The target is a bacterial phosphoesterase.

Target sequence: MGHRARKKKVKIGIISDSHDDIPATQQAIRIMKEHGCGFLIHAGDLCSPFIARIIRESGLQHAAVFGNNDGDRIALSRIIDITAAPRRIEVDGRIVAIFHEPLMNDCIDPSRVNVLIYGHTHIQETARRQNMVIVNPGALSGILVDRKTCAFYDTKTGEVESVEI

Starting minibinder: MSKRLRKLLKFFAANSPLHLAYFLKVARESGDPEEVREVGRDMIDTTARHARQILEAAEEDRRQ

Computed backbone of the complex, before any changes:
């Protein structure tokens, strides 16, 4: 009956712009685990290798992109699965496009991408263009914002929830 | 004291001990001198960046 490993469809936890904020990153991961997330996406500006180590040590499957303030790219790449933006991945049958800066968002074909994730602006956003959801999770850094947020994308329903940290 | 400087001081107080604790754990438990050097460098660089932010904020407050 349940020989497949997954108990339910994967929720994707989405964070961005952590800017070295360890307690905020730890809390976001704690919330992700409590909500049953099986995949973490970081949309850039981590920035220190310590944030990358926290993500790795969480045990969550993950993908990330570099932001404009991620200076030690070699160190980050040795610790976690991180590439330059734009990045396209597939999670549980959903096509995910990950940017840091929203430079080419209008050029993305909504029929080919289920969720477009970006960061950089530090402004939480959830929008829809046809069947494509557009998500900025907001920033995690207590230096940058008063209201720290993350987002969850439900691969089963296509719905997005924003959560304050 | 400005809100920005207060936030930076609170941020530094919360984060700096965690960088140090992680580094000390690596230094004690790692058998790889290269790993110890790398984490130590990361701690120094990260701490310097945050200290610089505090200095800039404090200088900005003094001008106002």
């Amino acid at each position: 009956m349940g020989h497949r490993a997954r108990k339910k469809k994967v929720k994707i936890g989405i964070i961005s712009d952590s800017h070295d904020d360890i307690p905020a990153t730890q809390q976001a991961i704690r919330i992700m685990k409590e909500h049953g997330c099986g995949f973490l996406i970081h949309a850039g500006d981590l920035c220190s290798p310590f944030i990358a180590r926290i993500i790795r040590e969480s045990g969550l499957q993950h993908a990330a992109v570099f932001g404009n303030n991620d200076g030690d790219r070699i160190a980050l790449s040795r610790i976690i699965d991180i590439t330059a933006a734009p990045r396209r991945i597939e999670v549980d049958g959903r096509i995910v496009a990950i940017f840091h800066e929203p430079l080419m968002n209008d050029c993305i074909d909504p029929s080919r991408v289920n969720v477009l994730i970006y960061g950089h602006t530090h402004i939480q956003e959830t929008a829809r263009r046809q069947n494509m959801v557009i998500v900025n999770p907001g920033a995690l850094s207590g230096i940058l914002v008063d209201r720290k947020t993350c987002a969850f994308y439900d691969t089963k329903t296509g719905e997005v929830e924003s959560v304050e940290i | 004291m400005s809100k920005r400087l207060r936030k930076l001081l609170k941020f530094f107080a919360a984060n700096s001990p965690l960088h140090l604790a992680y580094f000390l754990k690596v230094a004690r438990e790692s058998g790889d001198p290269e790993e110890v050097r790398e984490v130590g460098r990361d701690m120094i660089d990260t701490t310097a960046r945050h200290a610089r932010q505090i200095l800039e904020a404090a200088e900005e407050d003094r001008r106002q």

All structures and effects on binding described here come from computational prediction, not laboratory measurement.

## Trial 1: N15F

Our model estimates that N15F, in helix 1, diminishes binding relative to the starting design, our first reference. Binder Asn15 hydrogen-bonds to the backbone of target Ile22, whereas phenylalanine lies against target Asp20, Asp21 and Ile143. Other contacts rearrange, and binder Lys7 loses its salt bridge to target Asp146. The new packing apparently cannot repay the lost polar interactions.

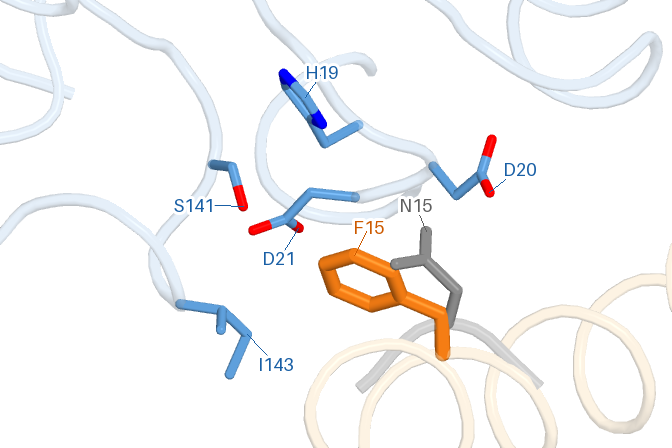
N15F near target Asp20, Asp21 and Ile143, with the old binder laid onto the new pose, the old side chain gray, the new one orange and target residues blue. Here and below, any dashes link polar atoms that lie close in one sampled model; the text follows the consensus of the predictions, so the two can differ.

## Trial 2: N15Y

With N15Y, the binder is predicted to end up binding worse. Tyrosine contacts target His19, Asp20, Asp21 and Ile143 and hydrogen-bonds to Ser141, but the pose shifts, and the bonds to target Ile22 and Asp146 disappear again. Both aromatic substitutions suggest that a large ring here disturbs the seating of helix 1.

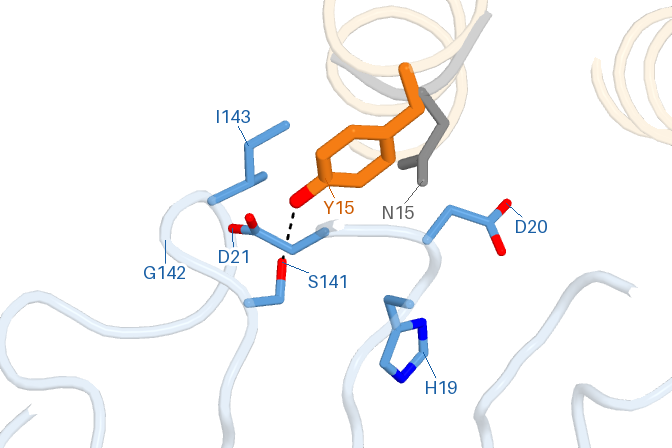
N15Y near target Asp20, Ser141 and Ile143, with the old binder overlaid on the new pose.

## Trial 3: D42W

For D42W, in helix 2, the computed consequence is a loss in binding. Tryptophan keeps the packing against target Pro49 and Phe50 and removes a like-charge approach to Asp72, but gives up the salt bridge to Arg53. Binder Tyr22 also loses contact with target Glu57. The aspartate's charge seems to be worth more than the repulsion costs.

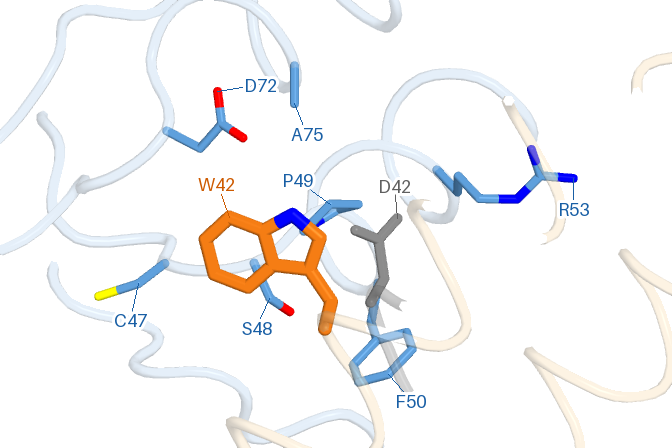
D42W with target Pro49, Phe50, Arg53 and Asp72.

## Trial 4: R49L

The model estimates that R49L greatly diminishes binding. In the reference, Arg49 of binder helix 2 forms a salt bridge with target Asp20, which leucine cannot do. The variant has no reliable placement on the target, so its contacts cannot be read, but the charge pair is plausibly an anchor.

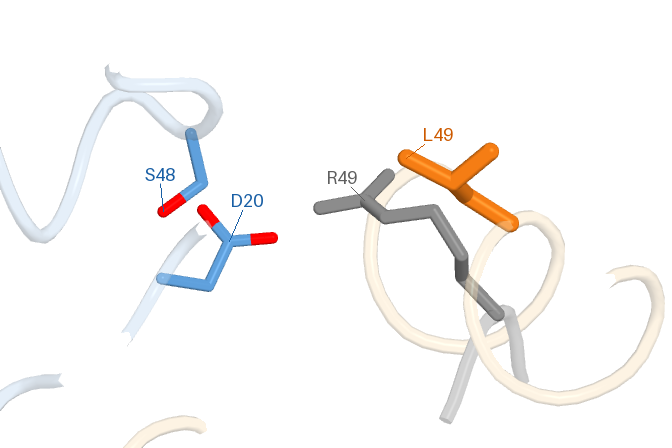
R49L with target Asp20 and Ser48.

## Trial 5: Y22F

As for Y22F, in helix 1, the binder is expected to bind about as well as before. Tyr22 rests against target Phe50, Arg53 and Glu57 and hydrogen-bonds to Glu57; phenylalanine contacts Phe50 and Ile54. The hydroxyl appears dispensable as long as a ring covers this patch. The reference keeps tyrosine.

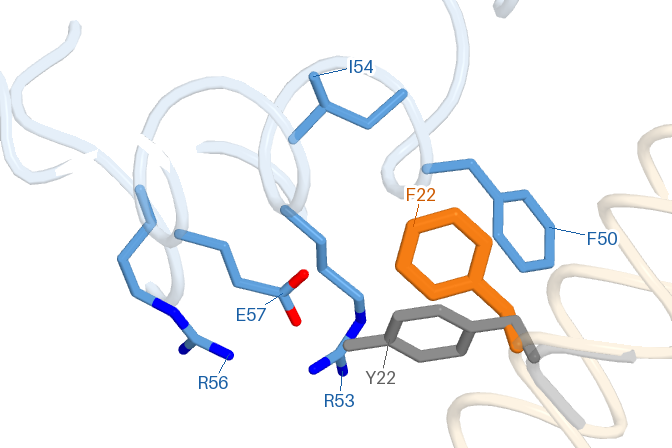
Y22F with target Phe50, Arg53, Ile54 and Glu57.

## Trial 6: V39F

V39F brings a predicted loss in binding. From helix 2, Val39 touches only target Phe50, while phenylalanine also reaches Pro49, Arg53 and Ile79. Further contacts appear, including a salt bridge from binder Lys25 to target Glu57. These gains do not explain the result, and they caution against equating more contacts with a better fit.

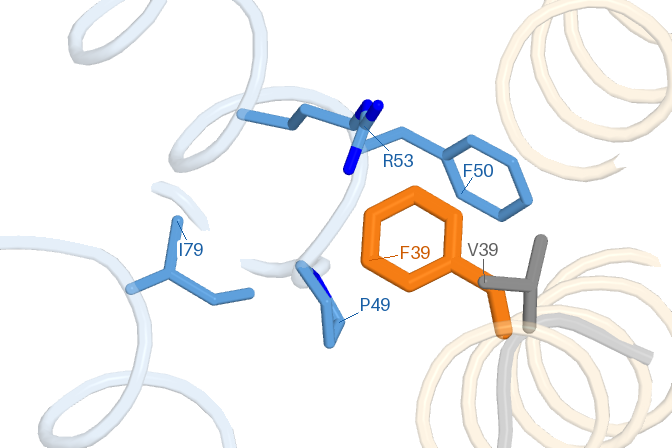
V39F with target Pro49, Phe50, Arg53 and Ile79.

## Trial 7: H50K

Our model estimates that H50K sharply weakens binding. His50, in binder helix 2, both packs against and hydrogen-bonds to target Asp20. With lysine, the binder can no longer be positioned with confidence. A positive charge looks suitable beside an aspartate, but this site probably depends on the ring's shape and hydrogen-bond geometry.

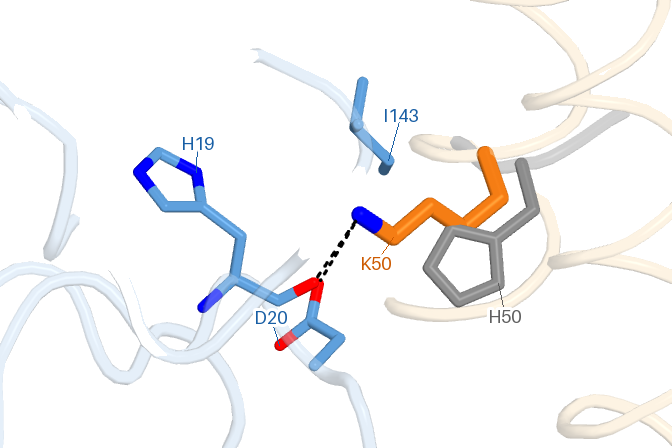
H50K with target His19, Asp20 and Ile143.

## Trial 8: F11R

With F11R, in helix 1, the binder is predicted to bind better. Phe11 lies against target Asp20, Asp21 and Ile143; arginine instead hydrogen-bonds to the backbone of target His19. Binder Asn15 gains a bond to the backbone of target Asp20 and packing against Ile22, and binder Lys7 settles against target Gly142, although binder His19 leaves target Ile22. A positively charged hydrogen-bond donor likely suits this acidic loop better than a nonpolar ring. F11R joins the reference.

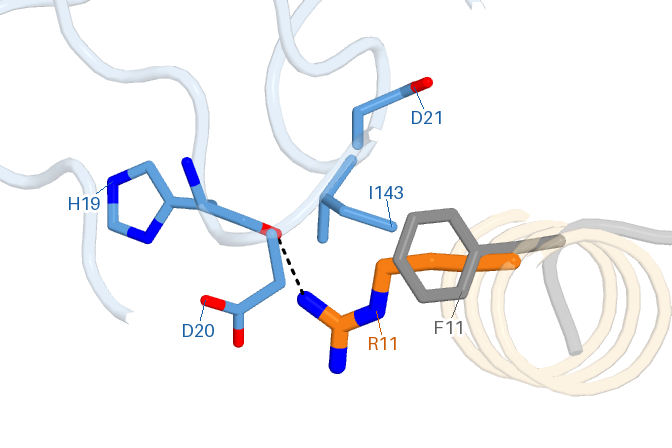
F11R with target His19, Asp20, Asp21 and Ile143.

## Trial 9: K7R

K7R, in helix 1, makes essentially no difference to computed binding. Both side chains form a salt bridge with target Asp146, touch Ile143 and hydrogen-bond to the Gly142 backbone. Arginine adds a bond to the backbone of target Leu144 but loses packing against Gly142, apparently an even trade. Lys7 stays.

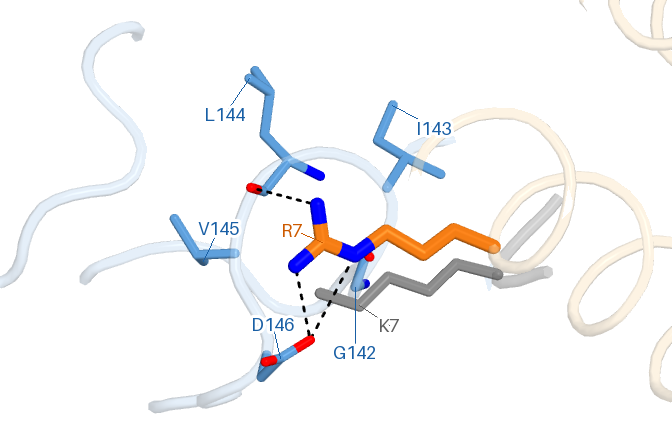
K7R with target Gly142, Ile143, Leu144 and Asp146.

## Trial 10: L18K

The model estimates that L18K severely reduces binding. Leu18, in binder helix 1, covers target Ile22 and Pro23, while lysine retains only Ile22. So large an effect from so small a contact change may reflect the cost of placing an unpaired charge against a hydrophobic surface.

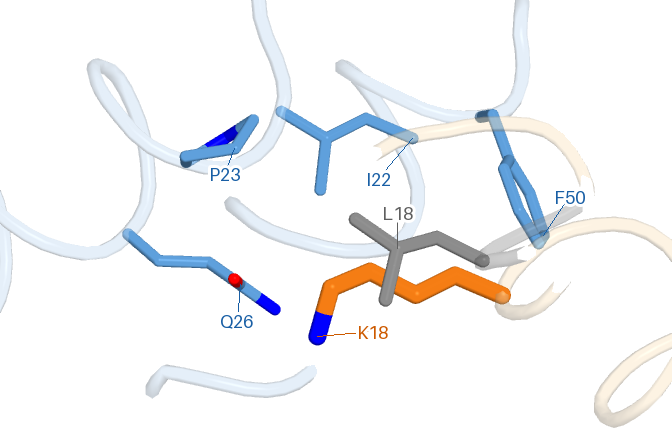
L18K with target Ile22, Pro23, Gln26 and Phe50.

## Trial 11: E38D

As for E38D, in helix 2, predicted binding ends up about where it was. The shorter aspartate loses the salt bridge to target Arg78 and only grazes Arg53. That bridge seems to contribute little, and the reference retains Glu38.

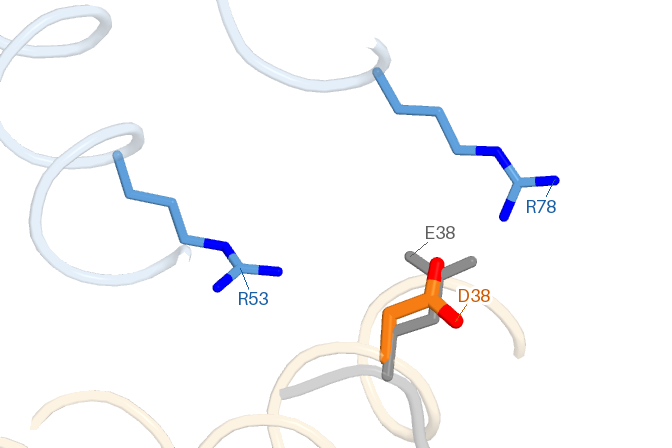
E38D with target Arg53 and Arg78.

## Trial 12: H19M

For H19M, in helix 1, the modelled consequence is a gain in binding. Binder His19 touches only target Phe50 in the reference; methionine keeps that contact and restores the one with Ile22. Binder Thr46 also gains a hydrogen bond to target Ser48. A flexible, nonpolar side chain plausibly fits against Ile22 and Phe50 better than a polar ring. The reference now carries F11R and H19M.

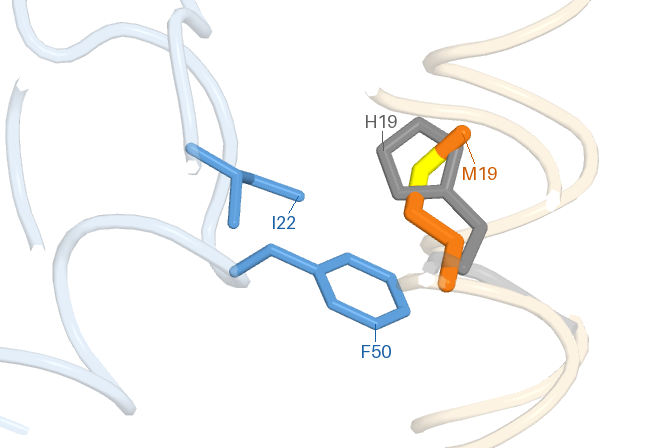
H19M with target Ile22 and Phe50.

## Trial 13: E38D

Our model estimates that E38D, now alongside binder Met19, leaves binding roughly unchanged. Aspartate again exchanges the salt bridge to target Arg78 for a marginal contact with Arg53, supporting the view that this pairing is secondary. The substitution is not carried forward.

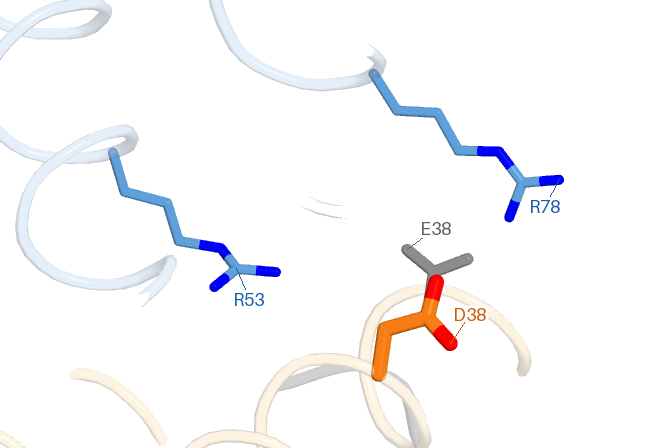
E38D near target Arg53 and Arg78.

## Trial 14: K7R

With K7R on the updated reference, the binder is expected to bind about equally well. This time arginine preserves all of lysine's contacts with target Gly142, Ile143 and Asp146. Its extra bond to the Leu144 backbone still brings no evident benefit, so Lys7 remains.

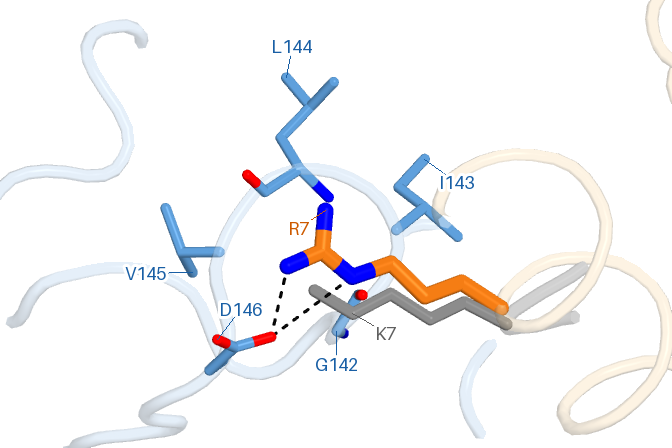
K7R beside the target loop from Gly142 to Asp146.

## Trial 15: K7M

K7M results in a predicted loss of binding. Methionine still lies against target Gly142 and Ile143, but makes neither the Gly142 backbone hydrogen bond nor the Asp146 salt bridge. Given that arginine is tolerated, this position appears to need a charged, hydrogen-bonding tip in addition to a long side chain.

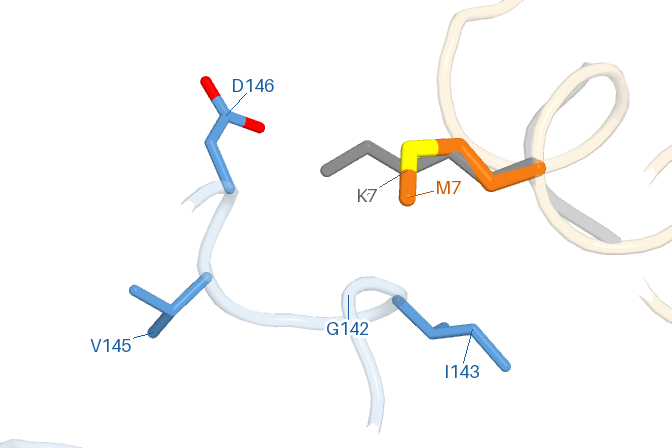
K7M with target Gly142, Ile143 and Asp146.

## Trial 16: L18Y

The model estimates that L18Y boosts binding. Tyrosine keeps leucine's contact with target Ile22 and reaches Ile54 in place of Pro23, which binder Ala14 now covers. Binder Arg11 also gains packing against target Asp20. In exchange, binder Asn15 and Thr46 lose their hydrogen bonds to target Ile22 and Ser48, respectively, and binder Met19 leaves Ile22. Taken with L18K, this suggests that position 18 suits an uncharged, largely hydrophobic side chain, especially one that spans both isoleucines. L18Y is kept.

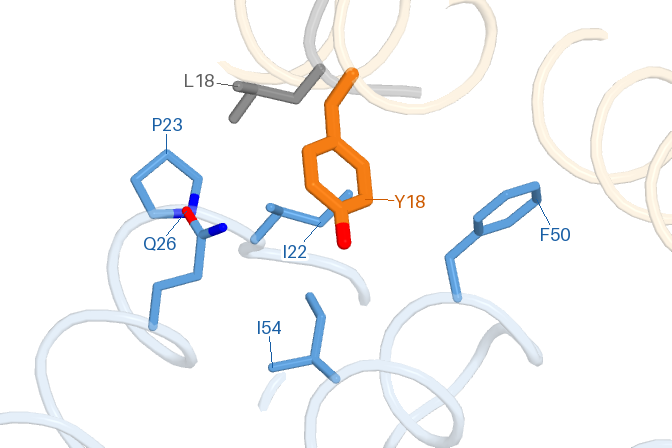
L18Y with target Ile22, Pro23 and Ile54.

## The final design

The best design combines F11R, L18Y and H19M. It is predicted to bind far better than the start, with a confidently modelled interface.

Final sequence: MSKRLRKLLKRFAANSPYMLAYFLKVARESGDPEEVREVGRDMIDTTARHARQILEAAEEDRRQ

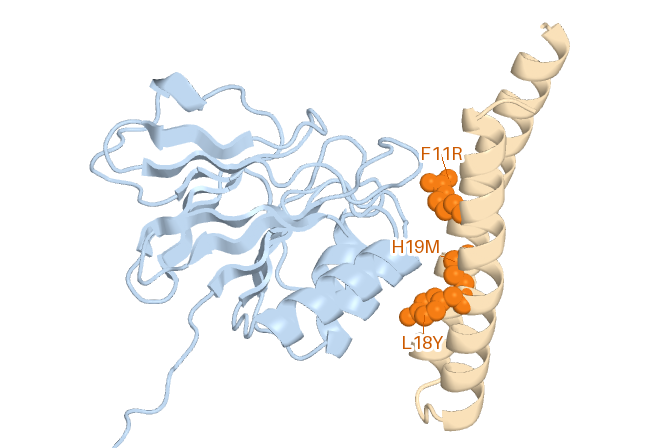
The whole final complex, with the target pale blue, the binder pale orange and side chains that differ from the start as orange spheres.

## What this target wants

Around target Asp20, the predictions favor specific polar partners: binder Arg49 for the salt bridge, His50 for a hydrogen bond and ring packing, and Arg11 and Asn15 for bonds to the loop's backbone. Toward target Asp146, they favor lysine or arginine at binder position 7.

On the hydrophobic surface of target Ile22, Phe50 and Ile54, they favor binder Tyr18, Met19, tyrosine or phenylalanine at 22, and the compact Val39. Beside that surface, binder Asp42 is worth keeping opposite target Arg53, whereas position 38 accepts either acid. Binder Leu8 and Met43 also provide packing, but remain untested.

The predictions argue against aromatic bulk at binder positions 15, 39 and 42, nonpolar replacements at 7 and 49, and lysine at 18 or 50. The largest predicted penalties come from R49L, H50K and L18K.